# Sequence variants of a minibinder against a protostome nucleoside diphosphate kinase

A methionine, with its flexible, sulfur-containing side chain, marks the site considered here on a nucleoside diphosphate kinase from Protostomia. With a neighbouring phenylalanine and a helix bearing proline, valine and tyrosine, it offers a largely nonpolar surface to a 73-residue minibinder. All structures are models, and every effect on binding comes from calculation rather than experiment.

Target sequence: MQKLQLSLAIIKPHAVKNPVALSYIRNVIKNSFIVVKTRRICLEKETAEDFYKEHIQKFFFNRLITFMTSGSIDLHIISHTNAVKLWRKMLGPTKVYKAQFEEPNCLRGMFGISDTRNVAHGSDSVTSAEREIKFFFPEFSFYDWHTHDEITYRKGPIIFNHHLFQHVRKL

Starting binder sequence: SELERILRPIPKGDAEEALRLLEAGRFAEAVELLLKYPRTLNRVFMYYNRQRETDAGKRFMKAIAPGFERDSR

The starting binder engages the target mainly through its fourth helix. Binder Pro38 rests against target Tyr24 and Met110, Arg39 against Met110, and Leu41 against Val20. Binder Asn42 hydrogen bonds to target Asn18 and lies against Phe111, while binder Phe45 covers target Asn18, Pro19 and Val20. From the binder's fifth helix, Ile64 reaches target Pro19. Each variant is made from, and compared with, the parent sequence, meaning the best design up to that point. All edits are in the binder.

Variant 1. Leucine is placed in the fifth helix in place of Phe68, which has no stable contact with the target. The edit is predicted to improve binding. Leu68 meets target Pro19, Val20 and Ser23, and binder Ile64 gains a contact with Val20. The smaller, branched side chain probably fits against this target helix more readily than a rigid ring. Leu68 enters the parent sequence.

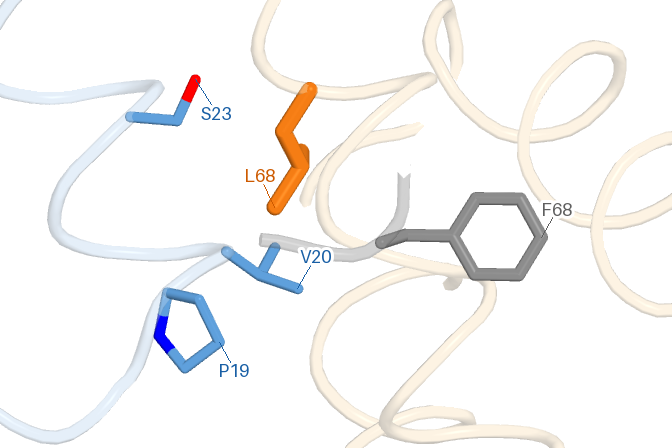
Leucine (orange) in place of Phe68 (gray) beside target Pro19, Val20 and Ser23 (blue), with the old binder laid onto the new pose. Each close-up shows one of several predicted models, with close polar atoms joined by dashes; a bond that most other predictions lack is treated as absent in the text.

Variant 2. This variant has alanine in place of Arg39, which touches target Met110, and tyrosine in place of Phe45, which covers target Asn18, Pro19 and Val20. Predicted binding is stronger. Both new residues keep the partners of the old ones, so the contacts alone do not explain the gain. A methyl group may be enough beside the methionine, and tyrosine preserves the aromatic face while adding a hydroxyl, but the two effects cannot be separated. Both edits are carried forward.

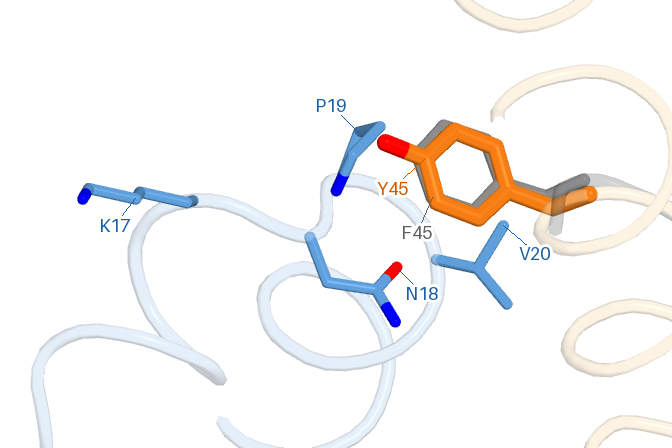
Tyrosine in place of Phe45, with target Lys17, Asn18, Pro19 and Val20.

Variant 3. Glycine in place of Tyr45 is combined with valine in place of Leu68. Both original residues lie against target Pro19 and Val20, with the tyrosine also reaching Asn18 and the leucine Ser23. The pair is predicted to be severely damaging, and the binder can no longer be placed reliably on the target. Glycine removes the ring and tends to destabilize helices, while valine has less reach than leucine, so either edit could undermine this shared patch. Neither is kept.

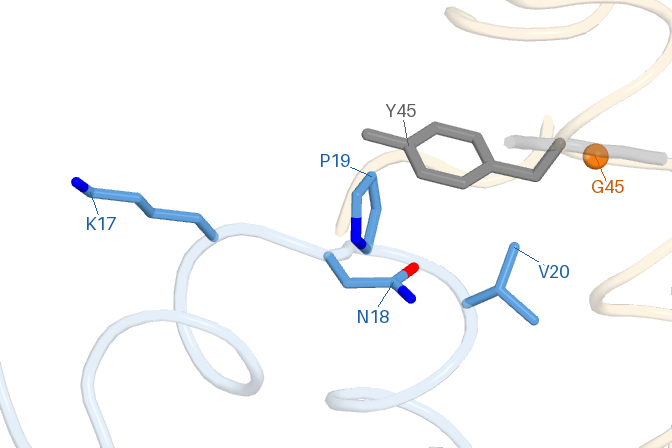
Glycine in place of Tyr45, with target Lys17, Asn18, Pro19 and Val20.

Variant 4. The edits are valine in place of Ala39, which sits against target Met110, and arginine in place of Leu41, which sits against target Val20. The variant is expected to be a much weaker binder. The new side chains reach the same partners, but binder Ile64 loses Val20, and a backbone hydrogen bond that links binder Ser72 to target Lys30 in the parent sequence disappears. A charge near nonpolar Val20, or a branched residue beside Met110, may disturb how the fifth helix is seated. The parent sequence stands.

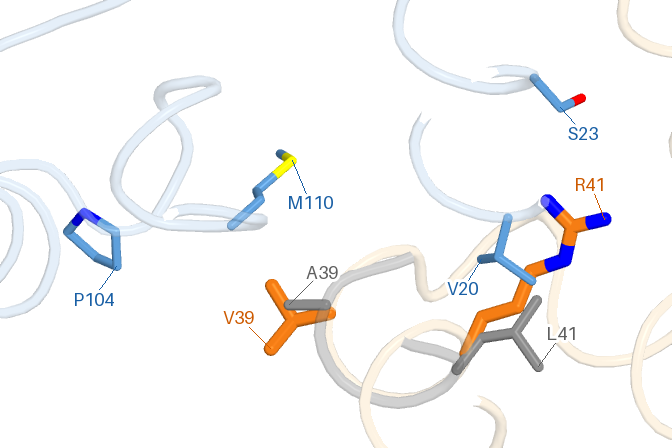
Valine in place of Ala39 and arginine in place of Leu41, with target Val20, Ser23, Pro104 and Met110.

Variant 5. Aspartate in place of Glu53, a loop residue with no regular target partner, accompanies alanine in place of Asp71, which only grazes target Asn27. The edits are predicted to be tolerated, with essentially no change in binding. Asp53 remains unengaged and Ala71 brushes Asn27 just as lightly, which suggests that both positions are peripheral. Neither edit is adopted.

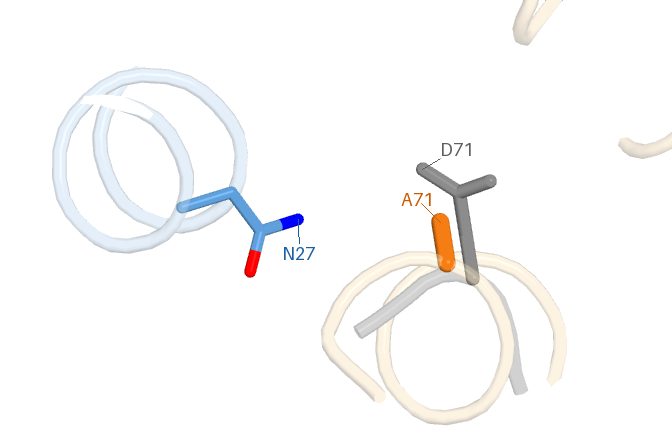
Alanine in place of Asp71, near target Asn27.

Variant 6. The single edit is tyrosine in place of Ala39, whose methyl group touches target Met110. Predicted binding is weaker. Tyr39 still lies against Met110 and gains no other partner despite its size. The likely reason is that the fourth helix approaches the target closely here, leaving little room for a bulky ring. The parent sequence retains Ala39.

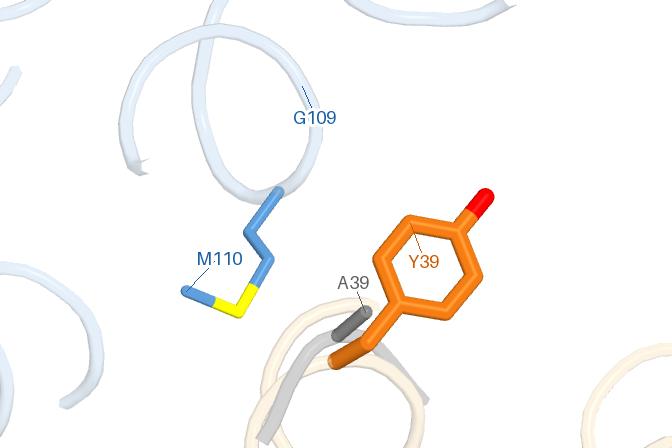
Tyrosine in place of Ala39, with target Gly109 and Met110.

Variant 7. Alanine in place of Asp71, the residue that skims target Asn27, now appears alone. Predicted binding is about the same as for the parent sequence. The glancing contact persists, and, in agreement with variant 5, the carboxylate appears to contribute little to the interface. Asp71 stays.

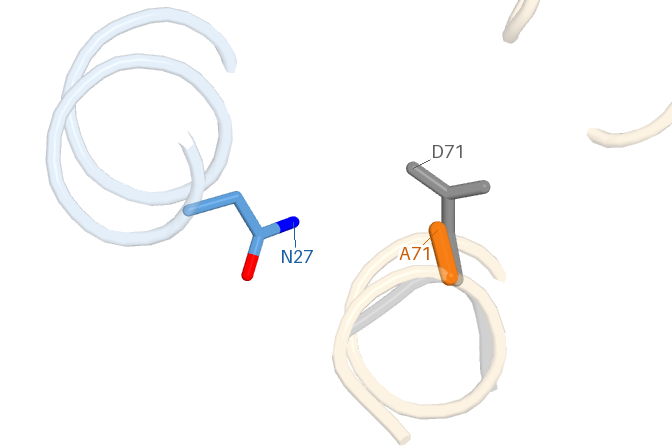
Target Asn27 beside alanine in place of binder Asp71.

Variant 8. This variant carries aspartate in place of Ala56, which makes no lasting target contact, and glutamine in place of the terminal Arg73, which lightly touches target Lys30 and Asn31. The combination is predicted to be neutral. Neither new residue holds a contact with the target, so the faint touch of the arginine seems dispensable. The parent sequence is unchanged.

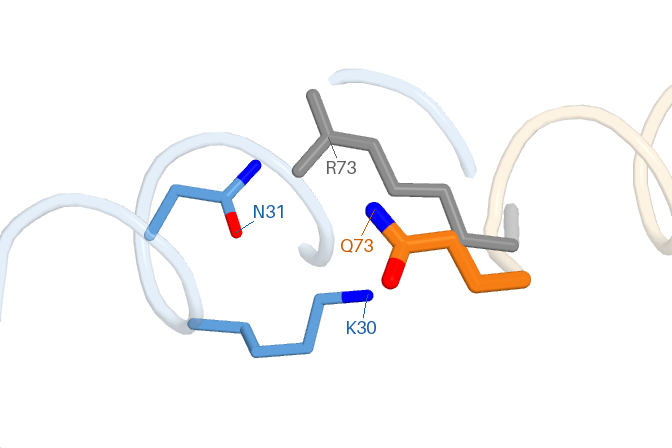
Glutamine in place of Arg73, with target Lys30 and Asn31.

Variant 9. Threonine in place of Ala39 is paired with methionine in place of Asn42. In the parent sequence, Ala39 touches target Met110, while Asn42 hydrogen bonds to target Asn18 and the Met110 backbone and rests on Phe111. The edits are predicted to impair binding greatly, and no dependable bound arrangement emerges. Methionine cannot reproduce the hydrogen bonding of an amide, which is a plausible cause, although threonine is also bulkier than alanine and less suited to a helix. Both edits are dropped.

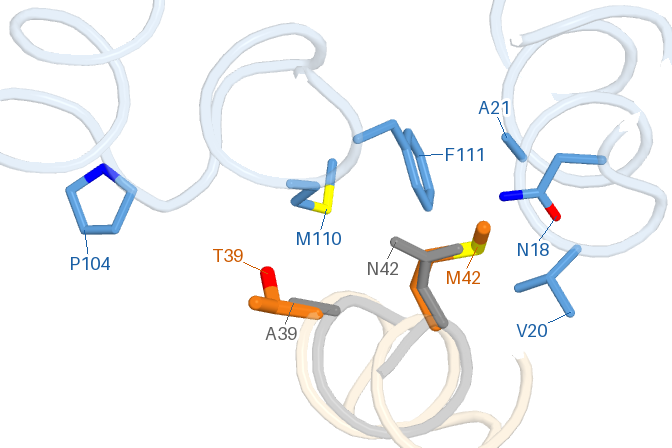
Methionine in place of Asn42 and threonine in place of Ala39, laid onto the earlier design's pose, with target Asn18, Val20, Ala21, Pro104, Met110 and Phe111.

Variant 10. The edits are leucine in place of Ile64, which contacts target Val20, and glutamine in place of Arg73, at the fringe of target Lys30 and Asn31. This variant is expected to be a stronger binder. Leu64 keeps the Val20 contact, and Gln73 only brushes Lys30. Because Gln73 is also part of the neutral variant 8, leucine is the likelier contributor, perhaps through its different branching or greater helix preference, but no variant tests it alone. Both edits join the parent sequence.

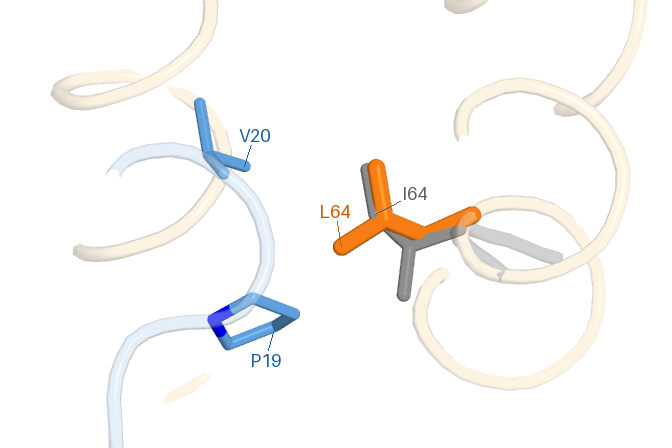
Leucine in place of Ile64, with target Pro19 and Val20.

Variant 11. Threonine is introduced in place of Ser72, which is joined to target Lys30 by a backbone hydrogen bond. Predicted binding is essentially unchanged. Thr72 leans against target Asn27 and the bond to Lys30 is absent, so one modest interaction may simply be offsetting the loss of another. Ser72 is retained.

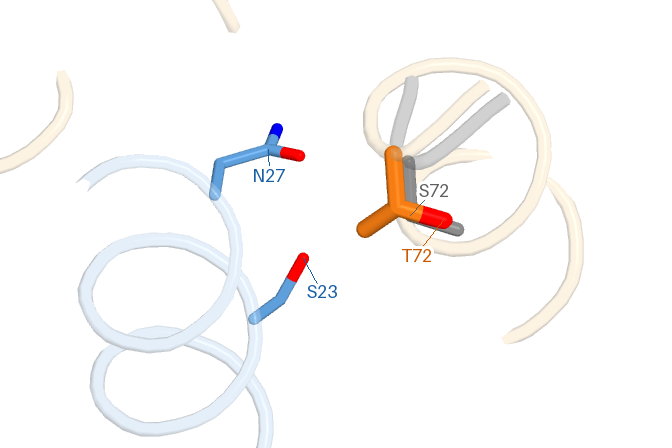
Threonine in place of Ser72, with target Ser23 and Asn27.

Variant 12. Asparagine in place of Leu22, in the second helix, comes with threonine in place of Val44, in the fourth. Neither original residue consistently touches the target. Both edits together are predicted to be tolerated, without gain. The more polar replacements also form no stable contacts, which probably explains the indifference even though position 44 lies on the main binding helix. They are not carried forward.

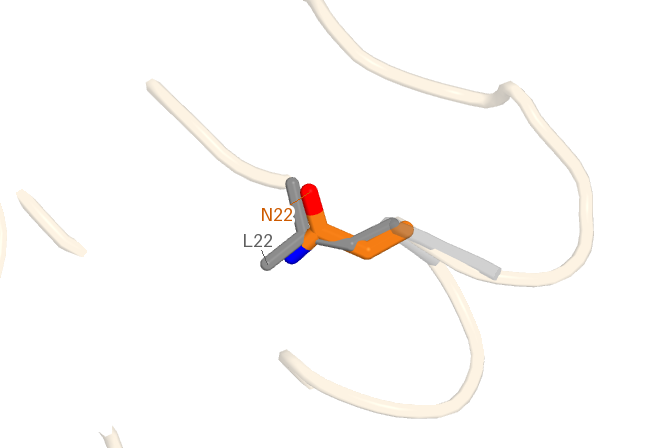
Asparagine in place of Leu22, with no target residue close enough to be drawn.

Variant 13. Asparagine in place of Leu22 is next combined with aspartate in place of Glu53, again at positions without a regular target partner. The variant is expected to bind about as well as the parent sequence, which stays as it is. Neither replacement engages the target, consistent with variants 5 and 12. This result concerns the interface and does not establish that the binder would fold equally well without the leucine.

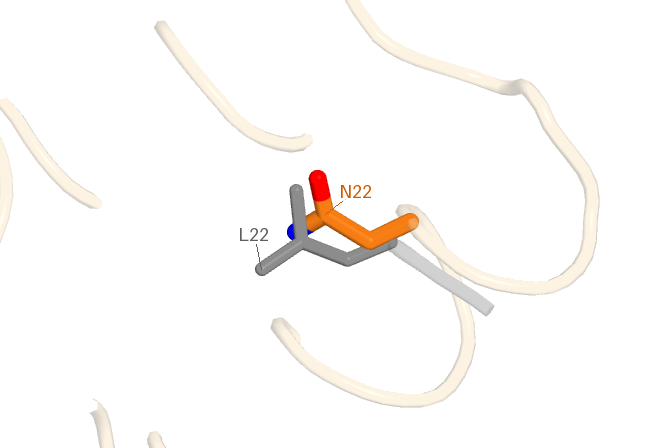
The binder around asparagine in place of Leu22, with no target residue in drawing range.

Variant 14. The sole edit is glutamine in place of Asn42, which hydrogen bonds to target Asn18 and lies against Phe111. Predicted binding is far weaker. Gln42 keeps both interactions, so no lost contact accounts for the result. Its extra methylene may force a strained geometry in a space that suits the shorter amide, a reading that also fits variant 9 with its longer methionine. Asn42 remains in the parent sequence.

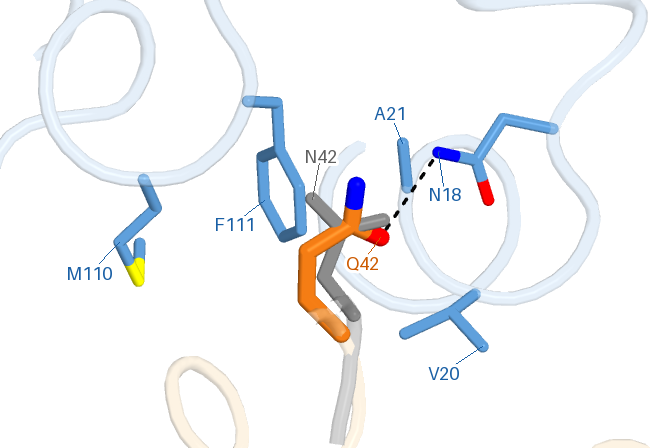
Glutamine in place of Asn42, with target Asn18, Val20, Ala21, Met110 and Phe111.

Variant 15. Glutamine in place of Asn42, the partner of target Asn18 and Phe111, is joined by asparagine in place of Leu68, which covers target Pro19, Val20 and Ser23. The pair is predicted to be strongly damaging. The binder shifts, leaving Gln42 in marginal contact with target Asn18 and Val20, and Asn68 just reaching target Arg40. Binder Leu35 now meets target Ser23, Tyr24 and Asn27, but binder Ala39, Tyr45 and Ser72 lose their links to Met110, Asn18 and Lys30, respectively. Gln42 alone already causes a large predicted loss, so the cost of Asn68 is uncertain, though removing a nonpolar anchor may permit the shift. Neither edit is kept.

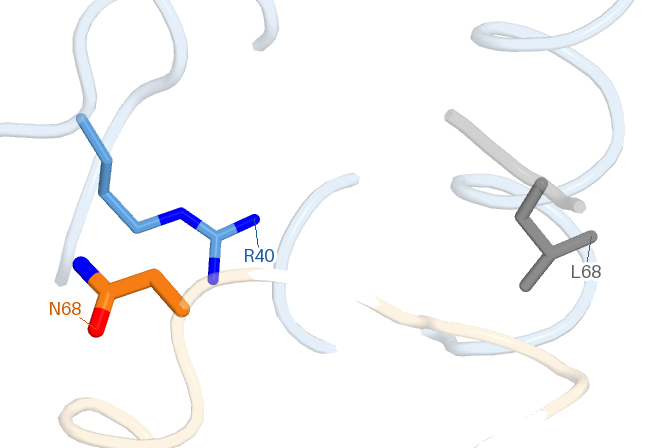
Asparagine in place of Leu68 near target Arg40, with the old binder laid onto the new pose.

Variant 16. Leucine is introduced in place of Pro38, which contacts target Tyr24 and Met110. The edit is predicted to impair binding severely. Leu38 keeps Tyr24 but loses Met110, suggesting that the compact proline ring fits against both in a way that a longer nonpolar side chain cannot. The parent sequence keeps Pro38.

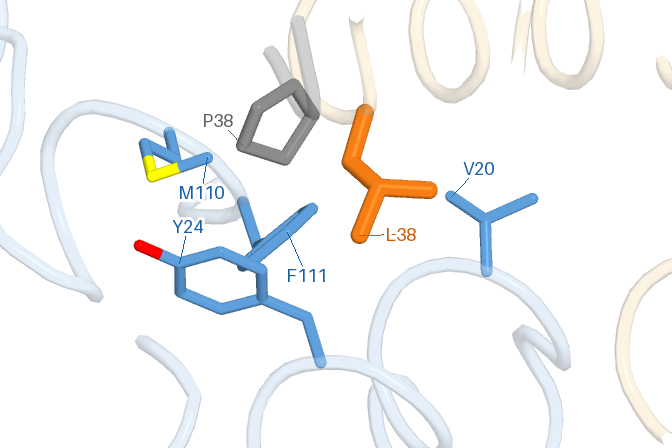
Leucine in place of Pro38, with target Val20, Tyr24, Met110 and Phe111.

The best design overall is variant 10: SELERILRPIPKGDAEEALRLLEAGRFAEAVELLLKYPATLNRVYMYYNRQRETDAGKRFMKALAPGLERDSQ

It has alanine in place of Arg39, tyrosine in place of Phe45, leucine in place of both Ile64 and Phe68, and glutamine in place of Arg73. Its predicted binding is far stronger than that of the starting design, and its interface is modelled with confidence.

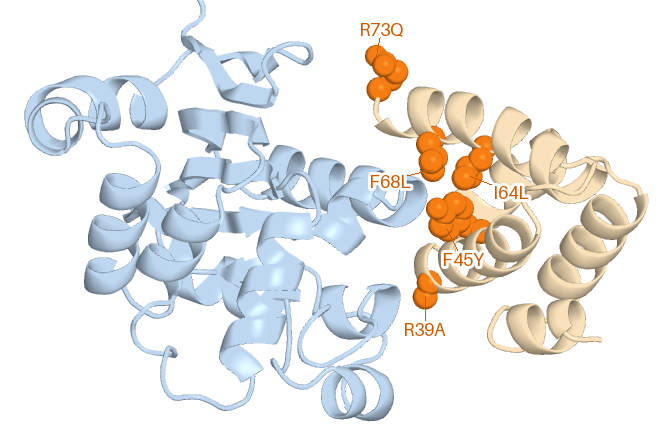
The whole final complex, with the target in pale blue, the binder in pale orange and the side chains that differ from the start as orange spheres.

Against this target, the predictions favor compact binder residues around target Met110 and Phe111: proline at position 38, alanine at 39, and asparagine at 42, which also hydrogen bonds to target Asn18. Around target Pro19 and Val20, they favor a largely nonpolar cover, made of an aromatic ring at binder position 45 and leucines at 41, 64 and 68. Single edits support the choices at 38, 39, 42 and 68, whereas those at 41, 45 and 64 rest on paired edits. Binder positions 22, 44, 53, 56 and 71 to 73 appear permissive for the residues tried. The predictions disfavor larger side chains at 38, 39 and 42, even one as similar as glutamine is to asparagine, and, less certainly, charged, polar or shortened replacements in the cover over Val20.